# Substitutions in a nanobody designed against a Legionella monooxygenase

The target is antibiotic biosynthesis monooxygenase from Legionella busanensis.

Target sequence: MTLLHISLRDRRQSLILLTLSLTRGKRVNYPRLIFNESVREGNFMSKPYTVIVILEAKLGKESELESALKAVVEPSRLEKTCLEYRLHKSIENPAQFILFENWESREKHQEHFEKSYIIELGRKLESLLNKPYQAIFASELP

Starting nanobody, numbered sequentially like the target: QVQLQESGGGLVQAGGSLRLSCAASGNTYDIEQMGWYRQAPGKEREFVAAIQPPVFRFYADSVKGRFTISRDNAKNTVYLQMNSLKPEDTAVYYCASQFDTYWGQGTQVTVSS

Co-folded model of the target and the binder:
Amino acid sequence: MTLLHISLRDRRQSLILLTLSLTRGKRVNYPRLIFNESVREGNFMSKPYTVIVILEAKLGKESELESALKAVVEPSRLEKTCLEYRLHKSIENPAQFILFENWESREKHQEHFEKSYIIELGRKLESLLNKPYQAIFASELP
Amino acid sequence: QVQLQESGGGLVQAGGSLRLSCAASGNTYDIEQMGWYRQAPGKEREFVAAIQPPVFRFYADSVKGRFTISRDNAKNTVYLQMNSLKPEDTAVYYCASQFDTYWGQGTQVTVSS
Repeated sequence: MTLLHISLRDRRQSLILLTLSLTRGKRVNYPRLIFNESVREGNFMSKPYTVIVILEAKLGKESELESALKAVVEPSRLEKTCLEYRLHKSIENPAQFILFENWESREKHQEHFEKSYIIELGRKLESLLNKPYQAIFASELP
Repeated sequence: QVQLQESGGGLVQAGGSLRLSCAASGNTYDIEQMGWYRQAPGKEREFVAAIQPPVFRFYADSVKGRFTISRDNAKNTVYLQMNSLKPEDTAVYYCASQFDTYWGQGTQVTVSS
């Protein structure tokens, strides 16, 4: 039971928390300054909105899950508001996959869920996942 | 702080239906993912159903086709419609949010033969 549930609160052993150190070098938007009309919209630097997704395949569905996840990587990277989108396979658990994502904002990440290829992925995940995927949301620290 | 309050449990005959509710309060991040778990006497807590953004709904194999999870975002309330209930469904049902981070107090569901 416990091996299928990676709880960030209850399990410290083998807990893998991917830090924001892997997101360096990406351009980010900052909030618009109240009094600075010379600062163009979208030229603001803001902290990226980080999403770490942990997915676990059903027994025998590992390759299918990998293929389904790979199929959304490049389309996600092409979204203007996606700063980073990287797929990983766990070294210690061949059924576990990890997405590391950076977005311009939480709202822009929510718009990603409206894309047809993400909706299609969601339908596939119902039959491929051993349990609901986990998501960790974070802000980059300076 | 997240607070989760379950309701709707009770006694029902086999083949019957119940609808569980879980009212949630807390920051949006902590209550975006919500789900149901259950624990029968002498058994480990087990996953029942979850609802996650954008439209992902997940069910344990033992309840698929009989149970339906849904959400009213305006009320921050998640529902578990349980149809075709069996004695094996007898358990304390727990609402959880942020996967298994926050828990309600549980509501007893008893299915008699």

Every structure and binding effect described here was predicted by computer rather than measured.

## Trial 1: R57→Y, F99→K and T101→E

These substitutions changed CDR2 (position 57) and CDR3 (99 and 101) of the starting nanobody, which had no reliable placement on the target and thus no assignable contacts. Predicted binding was essentially unchanged. The variant's placement was also uncertain, and the start remained the running best.

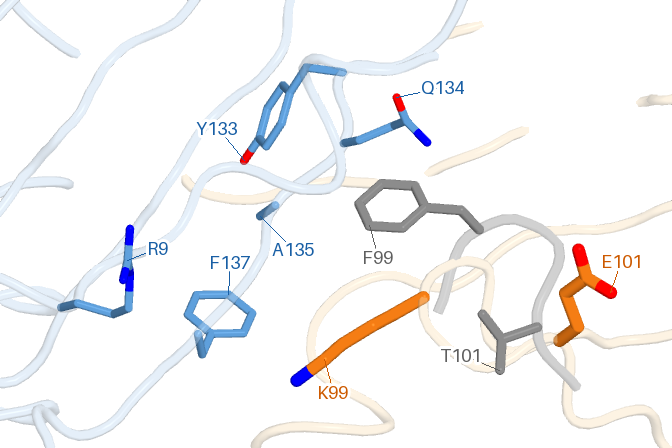
F99→K and T101→E near target Y133, Q134 and F137, with old side chains gray, new ones orange and target residues blue. These views use one predicted model apiece and draw its polar contacts as dashes; the text counts only contacts that most of the models share.

## Trial 2: P54→Y, Y59→V and D100→P

P54 and Y59 in CDR2 and D100 in CDR3 likewise had no trustworthy contacts. The calculation was indifferent to replacing them. No dependable binding mode emerged, and the start was kept.

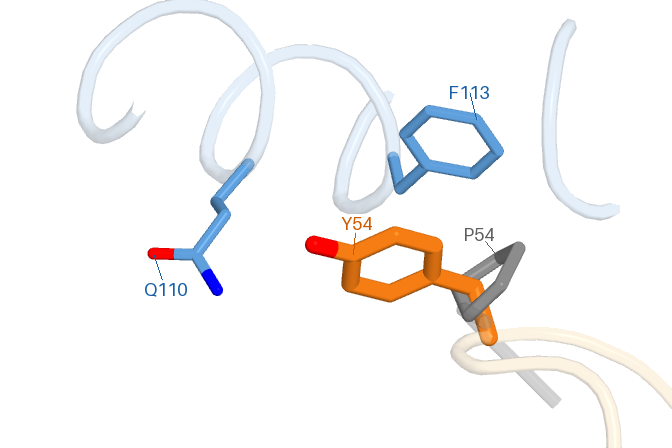
P54→Y near target Q110 and F113.

## Trial 3: T28→E, Y29→F and Q52→D

Next came T28 and Y29 in CDR1 and Q52 in CDR2, again without known partners. Their replacement was computed to be neutral. The complex remained unresolved, so the start stayed.

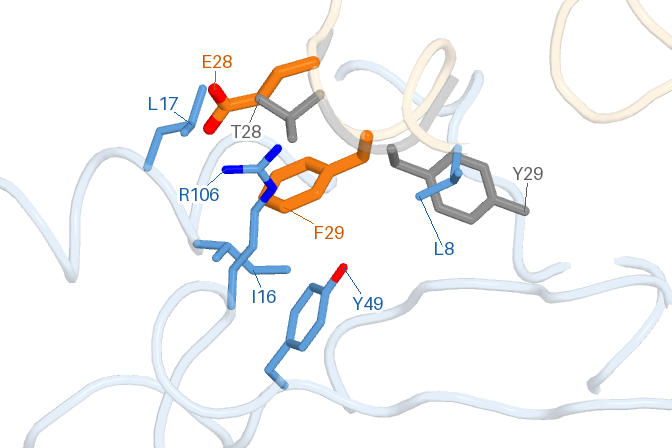
T28→E and Y29→F near target Y49 and R106, with the old binder overlaid on the new pose.

## Trial 4: P53→H

Histidine replaced a CDR2 proline whose contacts could not be assigned. This was predicted to improve binding, and the variant became the running best. The nanobody now had a credible position, with H53 against target F113. Its flat ring probably suited that aromatic surface, although removing proline may also have relaxed the loop.

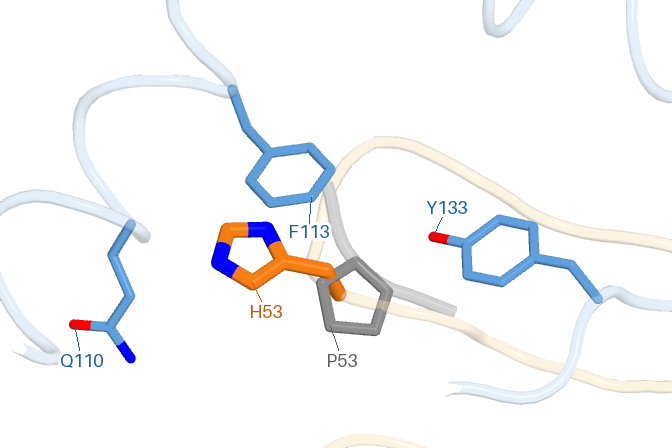
P53→H near target Q110, F113 and Y133.

## Trial 5: Q52→V, F56→H and F99→W

In CDR2, Q52 touched target P132 and Y133 and hydrogen-bonded to the latter's backbone, while F56 met target F113, G122 and Y133. F99 in CDR3 rested on target P132.

The calculation favored the set, and all three were carried forward. V52 stayed against Y133, and W99 met target Q134. H56 retained phenylalanine's contacts and added hydrogen bonds to target Y133 and the I118 backbone. A ring that both packs and bonds may have helped, but no substitution was tested separately.

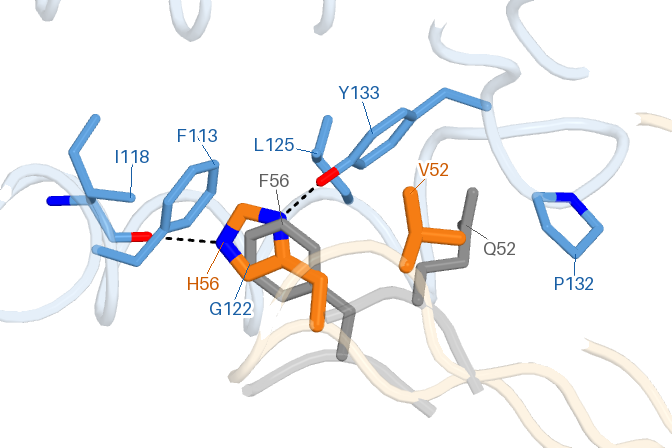
F56→H and Q52→V among target F113, I118, P132 and Y133.

## Trial 6: H53→L

H53 now lay against target F113, Y133 and F137. Leucine made little difference to predicted binding, so histidine stayed. L53 preserved those contacts and also reached target H109, suggesting that nonpolar bulk could serve this aromatic patch about as well as a ring.

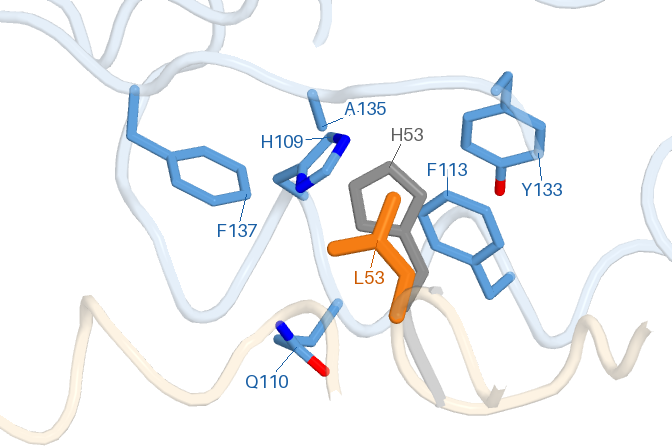
H53→L among target H109, F113, Y133 and F137.

## Trial 7: W99→Y

W99 leaned on target Q134. Tyrosine was computed to be about equivalent, and the running best kept tryptophan. Y99 still met Q134 and hydrogen-bonded to target K131, while binder Q33 gained a bond to the target's Y133 backbone. Either large ring apparently sufficed, and the added bonds brought no clear benefit.

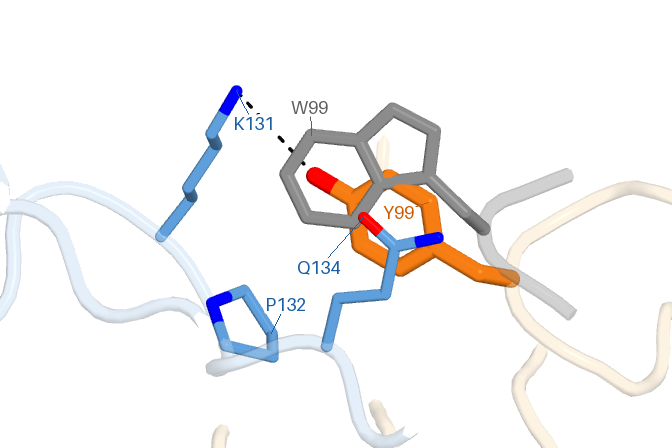
W99→Y beside target K131, P132 and Q134.

## Trial 8: F58→G

The binder's F58, in CDR2, nestled among target L125, E126, L129, P132 and Y133. Glycine was predicted to impair binding severely and was dropped. The nanobody no longer had a reliable placement, probably because the ring had anchored it in this largely hydrophobic patch.

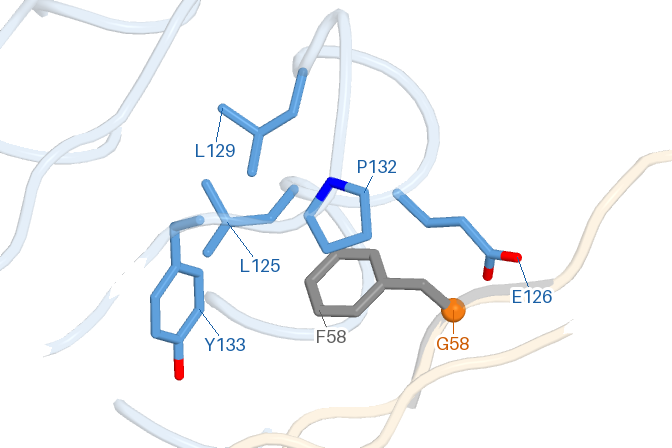
F58→G by target L125, L129, P132 and Y133, with the variant overlaid on the earlier pose.

## Trial 9: P54→G

P54 in CDR2 touched target F113. Glycine was strongly favored by the calculation and joined the running best. G54 made no consistent target contact, so contacts did not explain the gain. Glycine permits backbone angles that proline forbids, which may have let the loop seat its neighbors better.

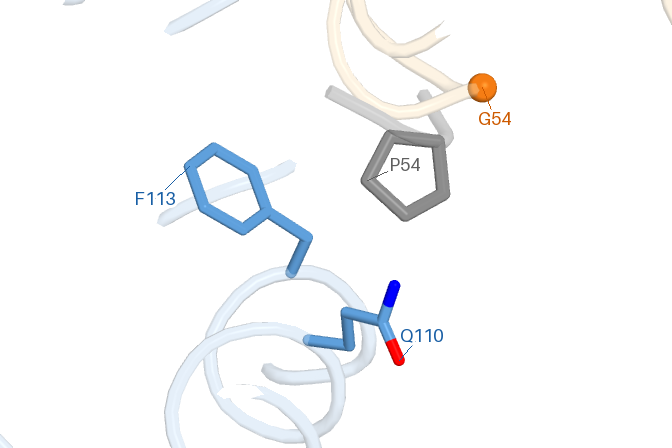
P54→G near target Q110 and F113.

## Trial 10: H53→N

H53 still spanned target F113, Y133 and F137. Asparagine was computed to be unfavorable and was not kept. N53 reached only F113. Smaller and more polar than histidine or leucine, it probably covered the aromatic patch less well.

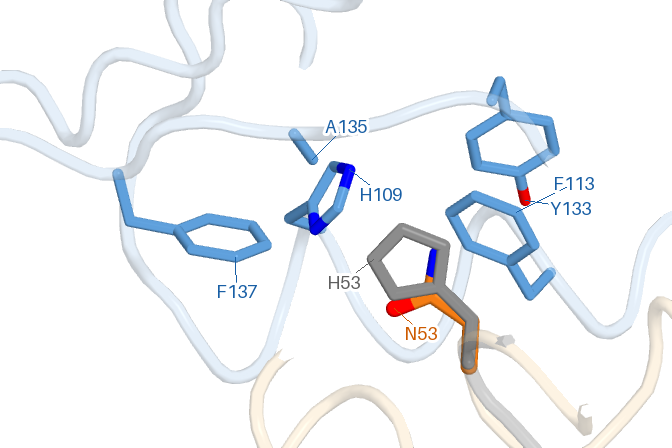
H53→N among target F113, Y133 and F137.

## Trial 11: N27→H, H53→K and H56→M

N27 in CDR1 had no lasting contact. H53 covered its aromatic patch, and H56 met target F113, G122 and Y133, hydrogen-bonding to Y133 and the I118 backbone.

The combination was predicted to impair binding and was discarded. H27 made no steady contact, K53 kept only F113, and M56 only G122. The nanobody shifted, gaining contacts with target K131 and E126, while its E32 left target F137 and its V55 left F113. Losing the histidines' interactions was a plausible cause, though individual effects were not separable.

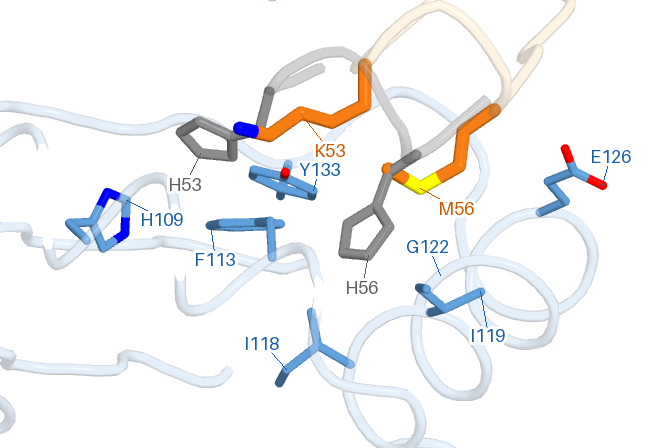
H53→K and H56→M near target F113, I118, G122 and Y133.

## Trial 12: T28→F, Y29→W and F58→V

T28 hydrogen-bonded to target R106 through side chain and backbone, Y29 touched target Y49 and R106, and F58 filled the patch around target L125. The calculation strongly disfavored this set, leaving the running best unchanged. No dependable complex remained. Shrinking F58 may have been responsible, as with glycine, but the CDR1 substitutions could have contributed.

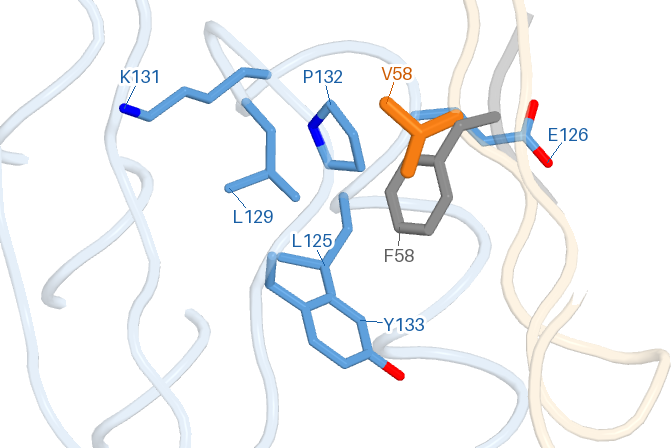
F58→V among target L125, L129, P132 and Y133.

## Trial 13: Y29→F, F58→M and T101→E

Y29 lay against target Y49 and R106, F58 occupied its hydrophobic patch, and T101 had no stable partner. Together, the substitutions were computed to be highly unfavorable, and none was retained.

F29 and E101 made no steady contacts. M58 touched target L129, K131 and P132 but missed L125, E126 and Y133, and binder H53 lost target Y133 and F137. New salt bridges, from binder D30 to target R106 and binder D61 to target K58, apparently could not offset the lost packing.

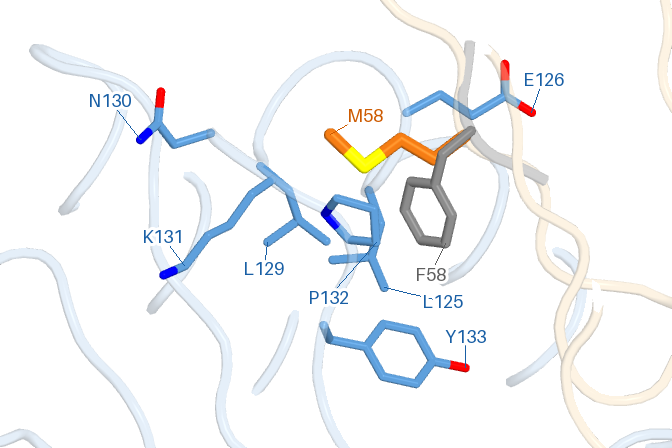
F58→M among target L125, L129, K131 and Y133.

## Trial 14: T28→E, Y29→V and Q98→G

T28 hydrogen-bonded to target R106, Y29 contacted target Y49 and R106, and Q98 in CDR3 had no regular partner. The trio was predicted to improve binding and entered the running best.

E28 formed a salt bridge with R106, V29 met target F137, and G98 made no steady contact. Charge pairing may have helped, though its share was not isolated. T28→E had also featured in the neutral trial 3, before the nanobody had a reliable placement.

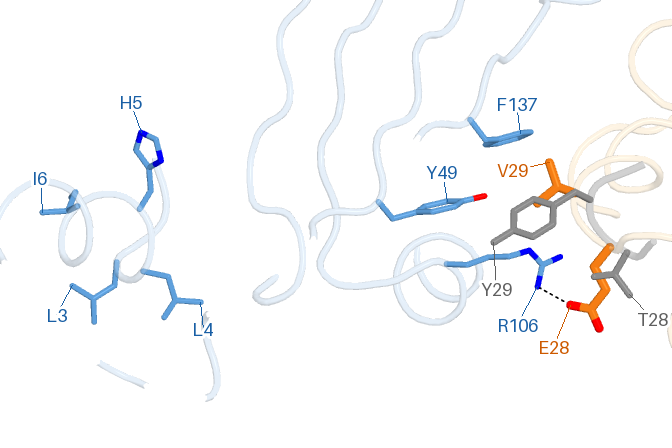
T28→E and Y29→V near target Y49, R106 and F137.

## Trial 15: V52→P, R57→Q and F58→H

Within CDR2, V52 contacted target Y133, R57 grazed target E126, and F58 sat in the patch around target L125. Predicted binding fell sharply, so the running best stood. The variant could not be placed with confidence. Histidine may have been too polar for that patch, or proline may have distorted the loop.

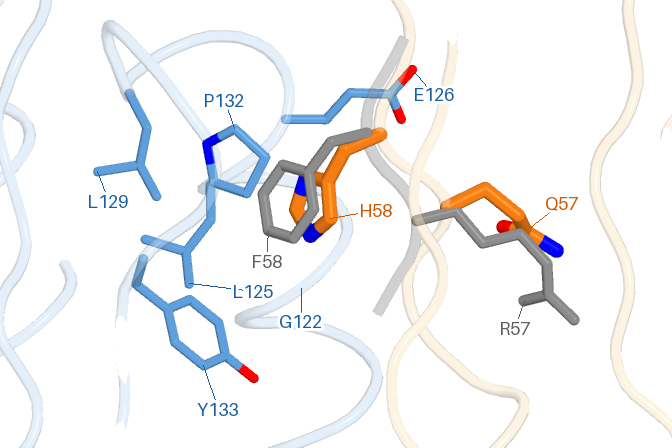
F58→H and R57→Q near target L125, E126 and Y133, with the variant overlaid on the earlier pose.

## Trial 16: W99→V

By now W99 stretched across target Q134, A135 and F137 and hydrogen-bonded to the Y133 backbone. Valine was disfavored by the calculation, and tryptophan stayed. V99 only brushed Q134. Unlike tryptophan or tyrosine, it seemed too short to engage this strand and had no side-chain hydrogen-bond donor.

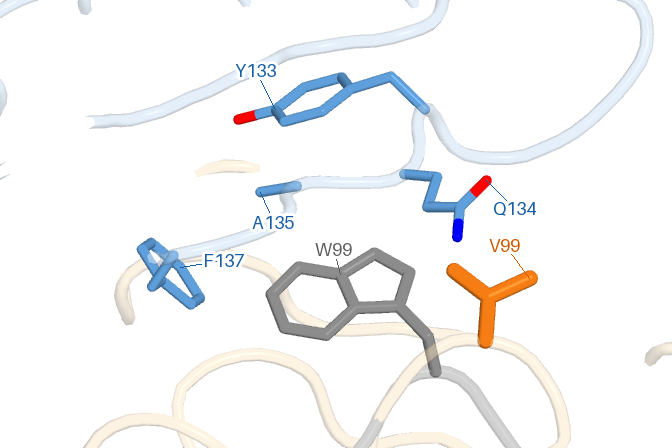
W99→V beside target Y133, Q134, A135 and F137.

## Trial 17: V29→I, V55→P and H56→Y

V29 touched target F137, and V55 in CDR2 touched target F113. H56 met target F113, G122 and Y133, bonding to Y133 and the I118 backbone. The substitutions were predicted to impair binding greatly and were not adopted.

I29 added target R106, and binder W99 gained packing against Y133. However, P55 left F113 and only skimmed target I119, Y56 lost the hydrogen bond to Y133 while keeping its other contacts, and binder H53 lost Y133. A disturbed CDR2 was the likely cause, though no single substitution could be blamed.

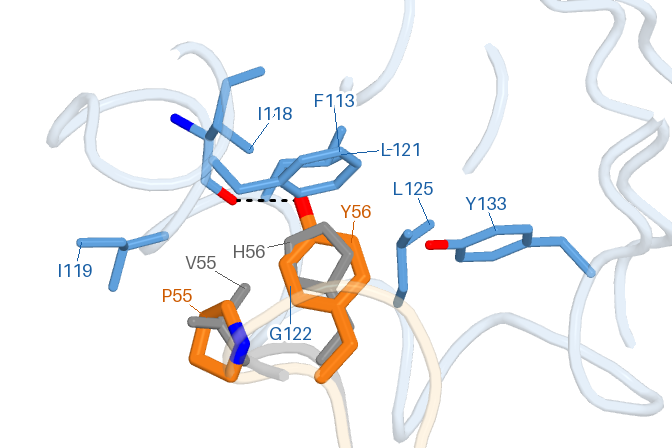
V55→P and H56→Y near target F113, I118, I119 and Y133.

## What the target wants from a binder

The best design overall came from trial 14, combining T28→E, Y29→V, Q52→V, P53→H, P54→G, F56→H, Q98→G and F99→W. It had a confidently modelled interface and far better predicted binding than the start.

Final sequence: QVQLQESGGGLVQAGGSLRLSCAASGNEVDIEQMGWYRQAPGKEREFVAAIVHGVHRFYADSVKGRFTISRDNAKNTVYLQMNSLKPEDTAVYYCASGWDTYWGQGTQVTVSS

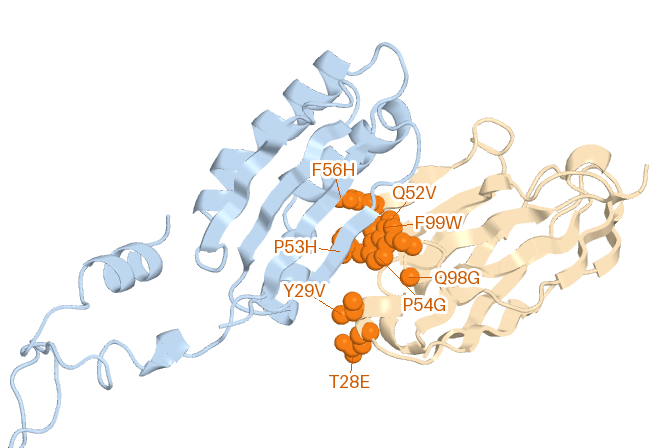
The whole final complex, with the target pale blue, the binder pale orange and side chains that differ from the start as orange spheres.

The predictions favor an interface centered on CDR2. Binder position 58 wants phenylalanine against target L125, L129, P132 and Y133: every variant replacing it fared far worse, although only glycine was tested alone. Position 53 suits histidine or leucine against target F113, Y133 and F137, and position 54 prefers glycine to proline. Valines at 52 and 55 and a hydrogen-bonding histidine at 56 complete this surface, on less direct evidence.

Around it, the calculation favors a large aromatic residue at binder position 99, beside target Q134. The best design also pairs acidic E28 and E32 with target R106 and sets V29 against target F137, though these were not tested individually.

The predictions argue against shrinking binder positions 58 or 99, placing asparagine at 53, or trading central packing for peripheral salt bridges. Prolines in the 52–55 stretch also deserve caution.